Mutations in a minibinder designed against a bacterial DUF559 domain-containing protein

The site on this bacterial DUF559 domain-containing protein posed a problem of mixed chemistry. Its largely helical surface placed tryptophan, phenylalanine and aliphatic side chains among many basic residues and several acidic ones, so a binder had to cover nonpolar patches while accommodating the charges beside them.

The target sequence, possibly one domain of the protein, was: MAKKKINNYLGRNFKKKREADKITKEHRSTLMSKIKSKDTRFEEDFIRELKKRTRRRFTKNVQLIKGKPDIVFERIKVCVFLDSDFWHGWQYPRWKHLLKNDFWREKIQKNRIRDRKTSAYLRRNGWTVLRIWEHSIKMNNSNQIKKILQLLQDEKD

The starting binder, a helical design of 93 residues, was: MTVEEIIKEILSLADFEDEEANEFMGQILNSAMSPSKYVSEKEFKKLLKESGLSEKDKKNLLKAFRIKNKNLPKFKEFQKEPKDDEDYKKLEE

In silico complex, binder last:
């Protein structure tokens, strides 16, 4: 791990401090990823099971499509998003009052608005959009895969 | 103690000196809402040590982590309750 060297603050503190801040931010991003990684295994397991259950080609984590869908069947224009429960606000009306005027209320509301607008945009542009909650995958992975397979069966050659 | 009271207790610890601590707390809340132990407490302490957060913020994050883990069965019950997300539907319109 890149840590601030002792010599940095003695000679070039403004530049070195900014470089250390950049490294620290990247390190924090890595730490956050490690915290998430135990739960993102459900996504890896889901994708692995999906790959076993269909011969159709799909791409993971597509950056070039609006909203960056987790799974894309490009030829038949099917997008799948795997939404985390907290950050995308599953049952948000029930617990949003607990988040009074703080960091998460703003972030979650932004995510919910963006999710709706992105899904609407993709649908207007000919995409079939499926959004699946994290807990639904954890509770019954196979059932969620069956939903995708049904969409694939409805498609033409 | 209800799930809402537990969430409120966790959020009472979210008076952070470093704004970056909010993201750590968010992941704790996410692991409560989709119940999991996530990482072990030993691993979480190690991640906090490397975080560069203030001692106050690390202490509060660790407390929140422990409260979440103590209450995982209640969060699992929360997952089974019926849902109707009218706010989410309204945003689509």
């Amino acid at each position: 791990m890149a840590k601030k060297k002792i010599n940095n603050y003695l000679g070039r503190n403004f530049k070195k401090k900014r470089e250390a801040d950049k490294i620290t931010k990247e390190h924090r991003s890595t730490l956050m990823s490690k915290i998430k990684s135990k739960d993102t295994r459900f996504e890896e397991d889901f994708i692995r099971e999906l790959k076993k259950r269909t011969r159709r080609r799909f791409t993971k984590n597509v950056q070039l499509i609006k909203g960056k869908p987790d799974i894309v069947f490009e030829r038949i224009k099917v997008c799948v998003f795997l939404d985390s429960d907290f950050w995308h606000g599953w049952q948000y009306p029930r617990w949003k009052h607990l988040l009074k005027n703080d960091f998460w209320r703003e972030k979650i509301q932004k995510n919910r608005i963006r999710d709706r607008k992105t899904s609407a945009y993709l649908r207007r542009n000919g995409w079939t959009v499926l959004r699946i909650w994290e807990h639904s995958i954890k509770m019954n992975n196979s059932n969620q895969i069956k939903k995708i397979l049904q969409l694939l069966q409805d498609e033409k050659d | 103690m209800t799930v809402e009271e537990i969430i409120k207790e966790i959020l009472s610890l979210a008076d952070f000196e470093d704004e970056e601590a909010n993201e750590f707390m968010g992941q704790i809340l996410n692991s409560a809402m989709s119940p999991s132990k996530y990482v072990s407490e030993k691993e979480f302490k190690k991640l906090l040590k490397e975080s560069g957060l203030s001692e106050k913020d690390k202490k509060n994050l660790l407390k929140a982590f422990r409260i979440k883990n103590k209450n995982l069965p209640k969060f699992k019950e929360f997952q089974k309750e019926p849902k109707d997300d009218e706010d989410y539907k309204k945003l689509e319109e």

All structures and outcomes here were predicted rather than measured, and real binding may differ. Each round applied one or two binder mutations to the running best.

Round 1. E20L and K83L left predicted binding about unchanged from the starting design. In binder helix 2, E20 had formed a salt bridge with target R28, whereas leucine lay against target R28, L31 and M32. In helix 5, residue 83 moved from target W90 to R94, and the pose shifted. The added nonpolar contact may have offset the lost charge pair, but the two mutations could not be judged separately. Neither was kept.

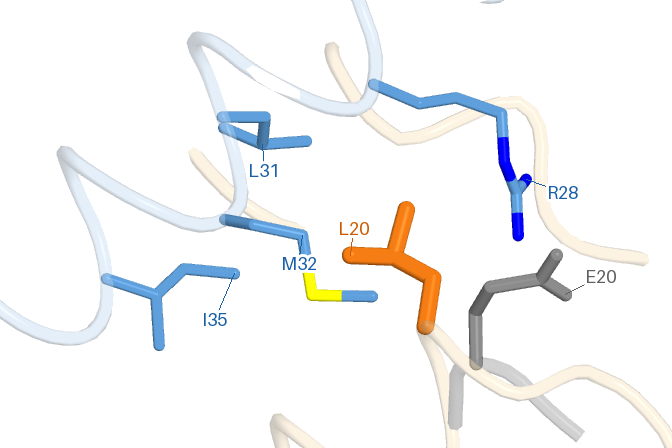
E20L near target R28, L31, M32 and I35, with the old binder overlaid on the new pose (old side chain gray, new one orange, target residues blue). Here and below, any dashes link polar atoms that lie close in one sampled model; the text goes by what most predictions agree on, which may be fewer bonds.

Round 2. E20I with Q27E ranked better and became the running best. I20 still touched target R28, without the salt bridge. Further along helix 2, Q27 had rested against target M32 and K36; glutamate formed a salt bridge with K36 and a hydrogen bond to target W87. The pose shifted, and binder N30 gained hydrogen bonds to target E134 and the D85 backbone. A carboxylate suits both a lysine and an indole NH, which plausibly explained the gain, although Q27E was not tested alone.

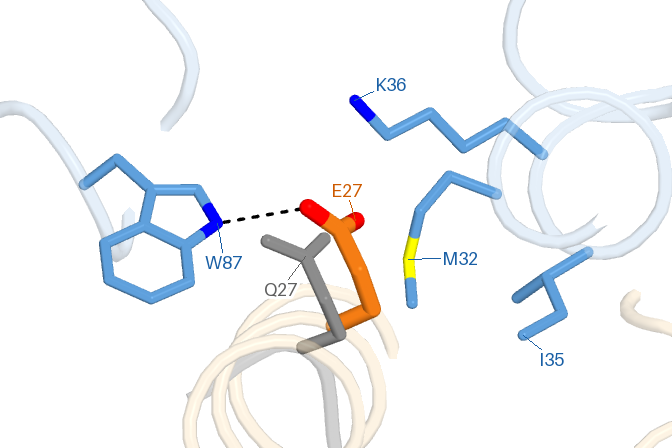
Q27E with target M32, I35, K36 and W87.

Round 3. The combination of S34D and L91V was predicted to be severely damaging and was discarded. S34, in binder helix 2, had hydrogen-bonded to target D85 and K138 and touched E134, while L91 in helix 5 only grazed target Y92 and R112. The variant could not be placed reliably on the target. Repulsion between the new aspartate and the two nearby acids was a reasonable suspicion, but L91V may also have contributed.

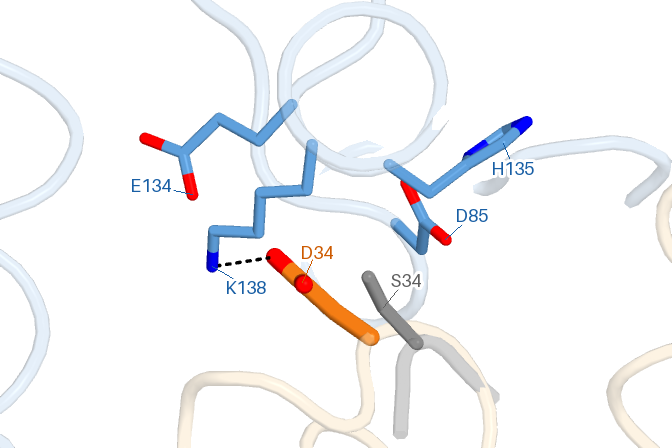
S34D with target D85, E134, H135 and K138.

Round 4. With E27L and S34H, the design was expected to be a much weaker binder, and the running best stood. L27 touched target I35 and K38 but gave up the bonds to target K36 and W87. H34 lay against target E134 and K138 without serine's hydrogen bonds. The pose shifted, and the backbone hydrogen bond between binder N22 and target W104 disappeared. Both mutations removed polar links from helix 2, so either could have been responsible.

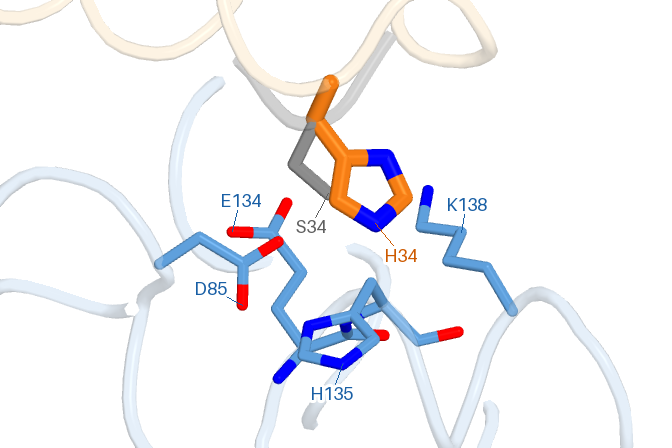
S34H with target D85, E134, H135 and K138.

Round 5. I20F and N22L improved predicted binding, and both were carried forward. Where I20 had reached only target R28, phenylalanine also covered L31 and M32, although binder F24 lost contact with those two. L22 exchanged a hydrogen bond to target N101 for simple packing, while retaining contact with target F103 and W104 and the backbone hydrogen bond to W104. Fuller burial of the two nonpolar patches was a likely cause, with each mutation's share unknown.

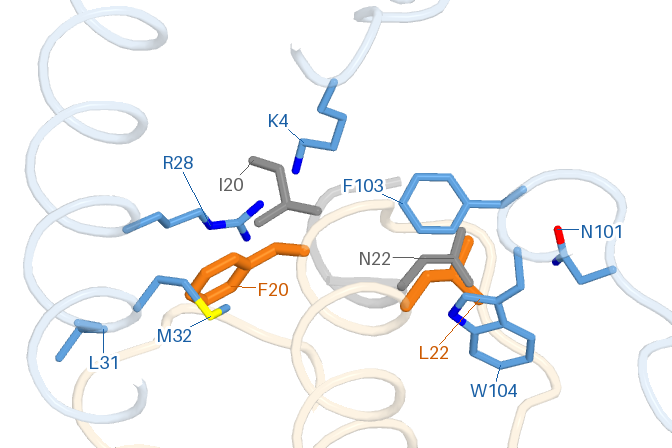
I20F and N22L with target residues including R28, L31, M32, N101, F103 and W104.

Round 6. F78W was predicted to be tolerated but offered no advantage and was not retained. F78, in binder helix 4, had sat among target W90, Q91, R94 and W95. Tryptophan kept all these neighbors except Q91, and the salt bridge from binder E4 to target R94 was lost. The larger ring apparently fitted without finding any new partner.

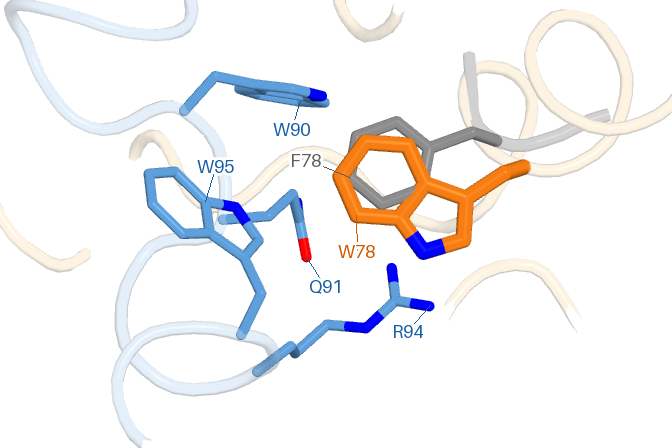
F78W with target W90, Q91, R94 and W95.

Round 7. K83L paired with E92L ranked about level with the running best, which stayed in place. Binder K83 had no stable partner, and leucine there only brushed target Q91. At the binder's C terminus, E92 had marginal contact with target R116, and L92 had no lasting contact. Both positions seemed peripheral in this design.

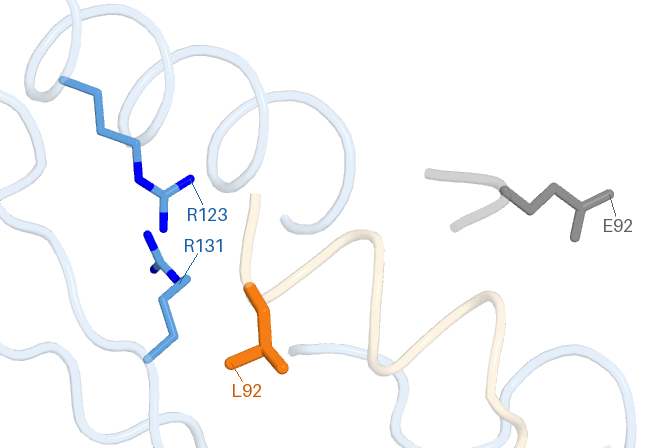
E92L near target R123 and R131, with the old binder overlaid on the new pose.

Round 8. P35G was superior by the score and joined the running best. This residue, in the loop after binder helix 2, only skimmed target K138 before and after. Around it, binder S36 gained a hydrogen bond to target E134 and binder Y38 reached target K36, while binder S34 lost its hydrogen bonds to K138. Binder F24 also regained target M32. Proline restricts the backbone and glycine frees it, so the benefit probably arose from letting the loop settle differently.

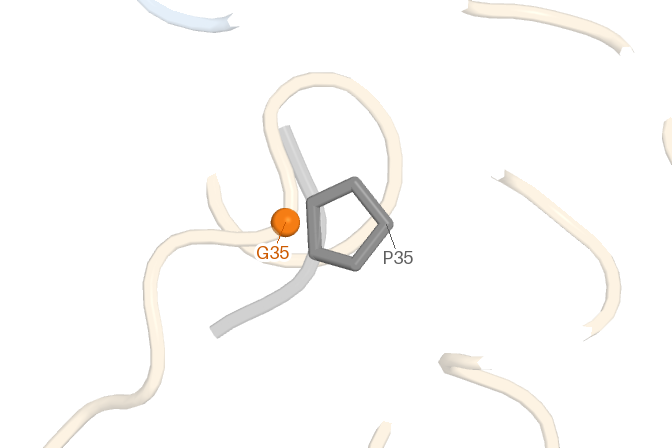
P35G, with no target residue close enough to be drawn.

Round 9. F78W, repeated in the design carrying G35, ranked worse and was dropped. Here F78 had made backbone hydrogen bonds with both target W90 and Q91. Tryptophan lost these and the Q91 packing, though it stayed against target W90, R94 and W95. The hydrogen bond from binder S36 to target E134 also went. Compared with round 6, the bulkier ring may have had a closer fit to disturb, a reminder that tolerance can depend on the surrounding design.

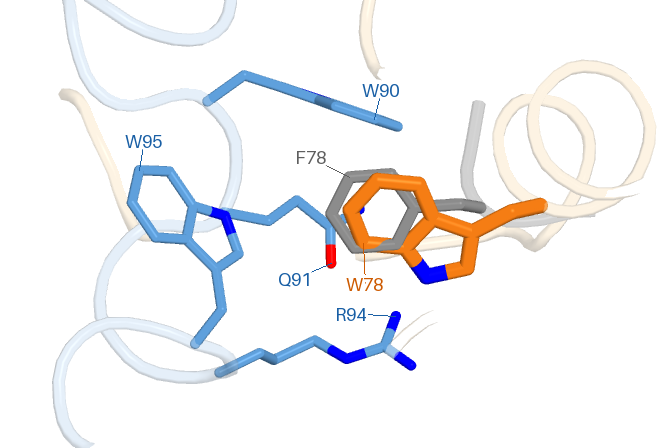
F78W in the G35 design, with target W90, Q91, R94 and W95.

Round 10. Y38T reduced predicted binding and was not adopted. In the loop after binder helix 2, tyrosine had lain across target I35 and K36, whereas threonine scarcely reached I35. The backbone hydrogen bond between binder V39 and target I35 was also lost, as were distant salt bridges from binder E81 and E92. The short, branched side chain was probably unable to hold the loop against this surface.

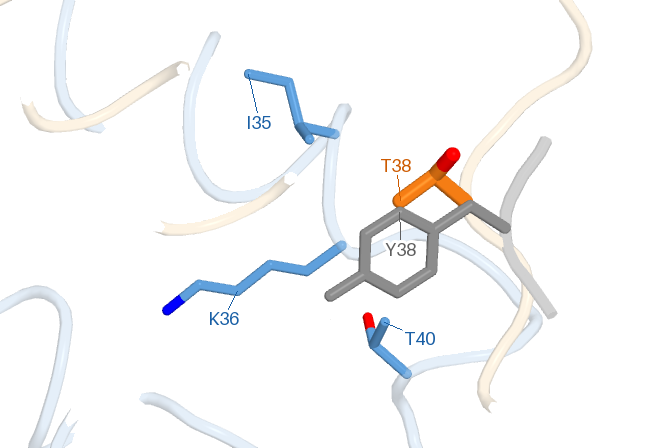
Y38T with target I35, K36 and T40.

Round 11. After L11V and D85L, predicted binding was essentially unchanged, and neither was kept. L11, in binder helix 1, had contacted target L98, L99 and W104. Valine no longer reached L98, which binder E4 now touched. Binder D85, in helix 5, had only glanced off target W90 and W133, and leucine found no consistent partner. A smaller nonpolar residue thus appeared sufficient at position 11.

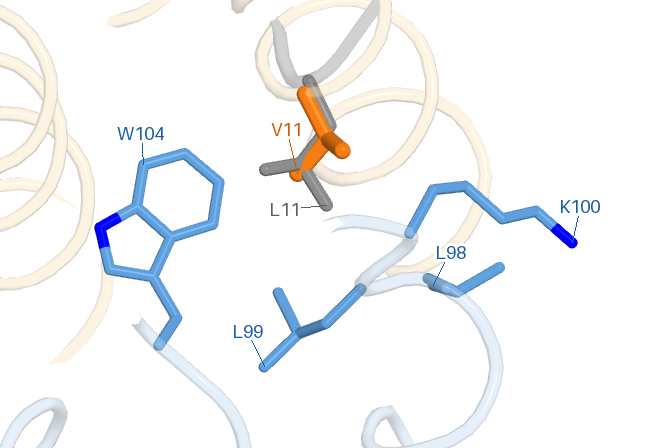
L11V near target L98, L99, K100 and W104, with the old binder overlaid on the new pose.

Round 12. The variant with E50R and Q79F was far inferior by the score and was set aside. E50, in binder helix 3, had touched target L31 and made a backbone hydrogen bond with H27; Q79, in helix 4, had rested on target H135. No dependable pose emerged, so contacts could not explain the result. Arginine near a basic target helix and a rigid ring at position 79 were both possible liabilities.

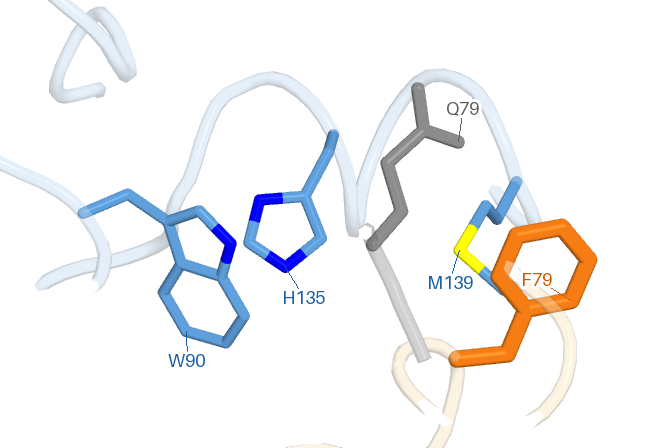
Q79F near target W90, H135 and M139, with the variant overlaid on the earlier design's pose.

Round 13. E81L was expected to give a weaker binder and was not carried forward. E81, in the loop after binder helix 4, had formed a salt bridge with target R94. Leucine touched target Q91 instead. The second salt bridge to R94, from binder E4, also disappeared, along with the backbone hydrogen bond between binder F78 and Q91. Nonpolar contact seemed a poor substitute for charge pairing here.

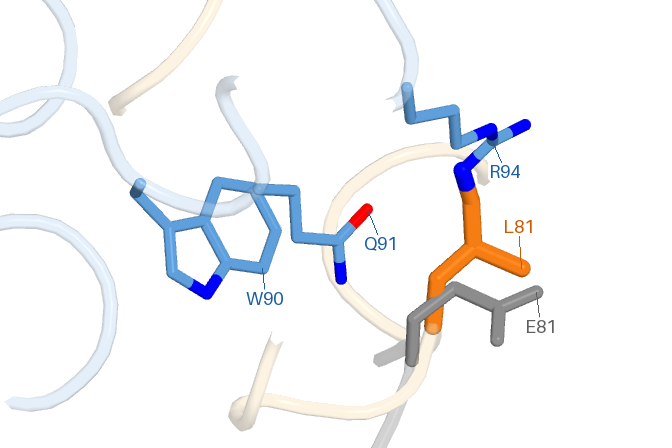
E81L with target W90, Q91 and R94.

Round 14. L29R together with V39F ranked far worse, leaving the running best as it was. L29, in binder helix 2, had leaned on target F86. Binder V39, a loop residue, had contacted target I35 and S37 and shared a backbone hydrogen bond with I35. The variant's placement was too uncertain to interpret. A charge against F86 or crowding beside I35 could each have disrupted the interface.

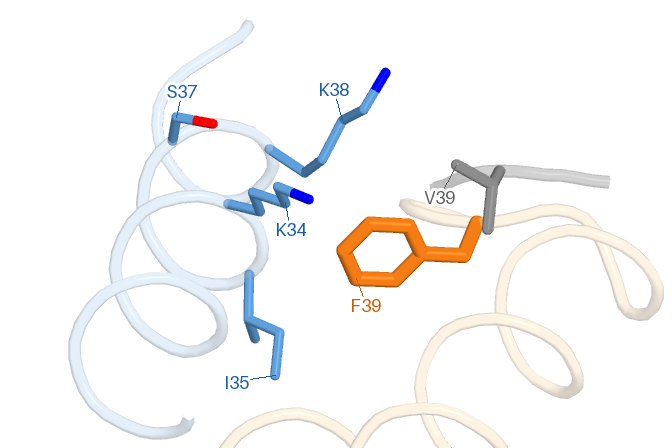
V39F with target K34, I35, S37 and K38.

Round 15. E81W sharply reduced predicted binding and was rejected. Tryptophan lay against target Q91 and R94 and made a backbone hydrogen bond with Q91, but could not replace the salt bridge to R94. The pose shifted, and binder E4 and E23 lost their salt bridges to target R94 and K107, respectively. Taken with E81L, this suggested that position 81 needed its negative charge, with tryptophan's bulk perhaps adding to the penalty.

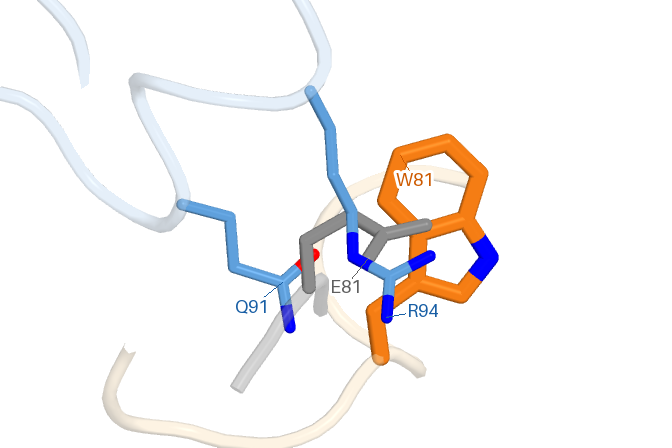
E81W near target Q91 and R94, with the old binder overlaid on the new pose.

The best design overall came from round 8 and differed from the start by E20F, N22L, Q27E and P35G. It ranked far better than the starting design, and its interface was predicted with confidence.

Its sequence was: MTVEEIIKEILSLADFEDEFALEFMGEILNSAMSGSKYVSEKEFKKLLKESGLSEKDKKNLLKAFRIKNKNLPKFKEFQKEPKDDEDYKKLEE

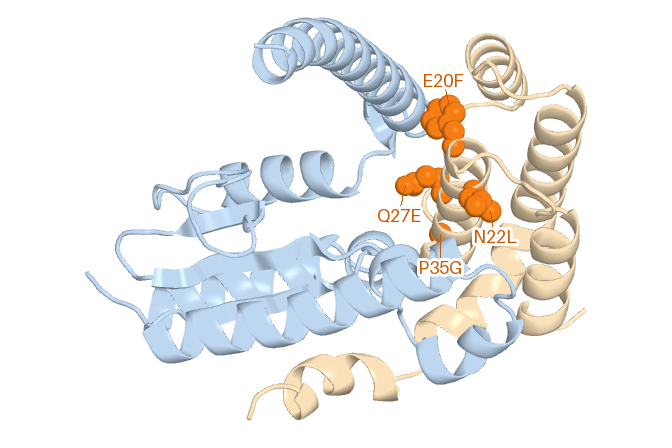
The final complex, with the target pale blue, the binder pale orange and side chains that differ from the start as orange spheres.

Against this target, the predictions favored nonpolar cover for the hydrophobic patches, supplied largely by binder helix 2. Binder F20 and F24 covered target L31, M32 and I35; binder L22 and M25 met the target's F103 and W104 patch; and binder L29 and M33 lay on target F86. Some of these roles rested on modelled contacts alone. Elsewhere in the binder, tyrosine was preferred to threonine at 38, phenylalanine matched or beat tryptophan at 78, and either leucine or valine served at 11.

The predictions also favored glutamate at binder position 27, facing target K36 and W87, and at 81, facing target R94, along with a small neutral hydrogen-bonding residue at 34 and glycine at 35. They argued most directly against hydrophobic replacements for E81. On the less certain evidence of paired mutations, they also discouraged leucine at 27, aspartate or histidine at 34, arginine at 29 or 50, and phenylalanine at 39 or 79.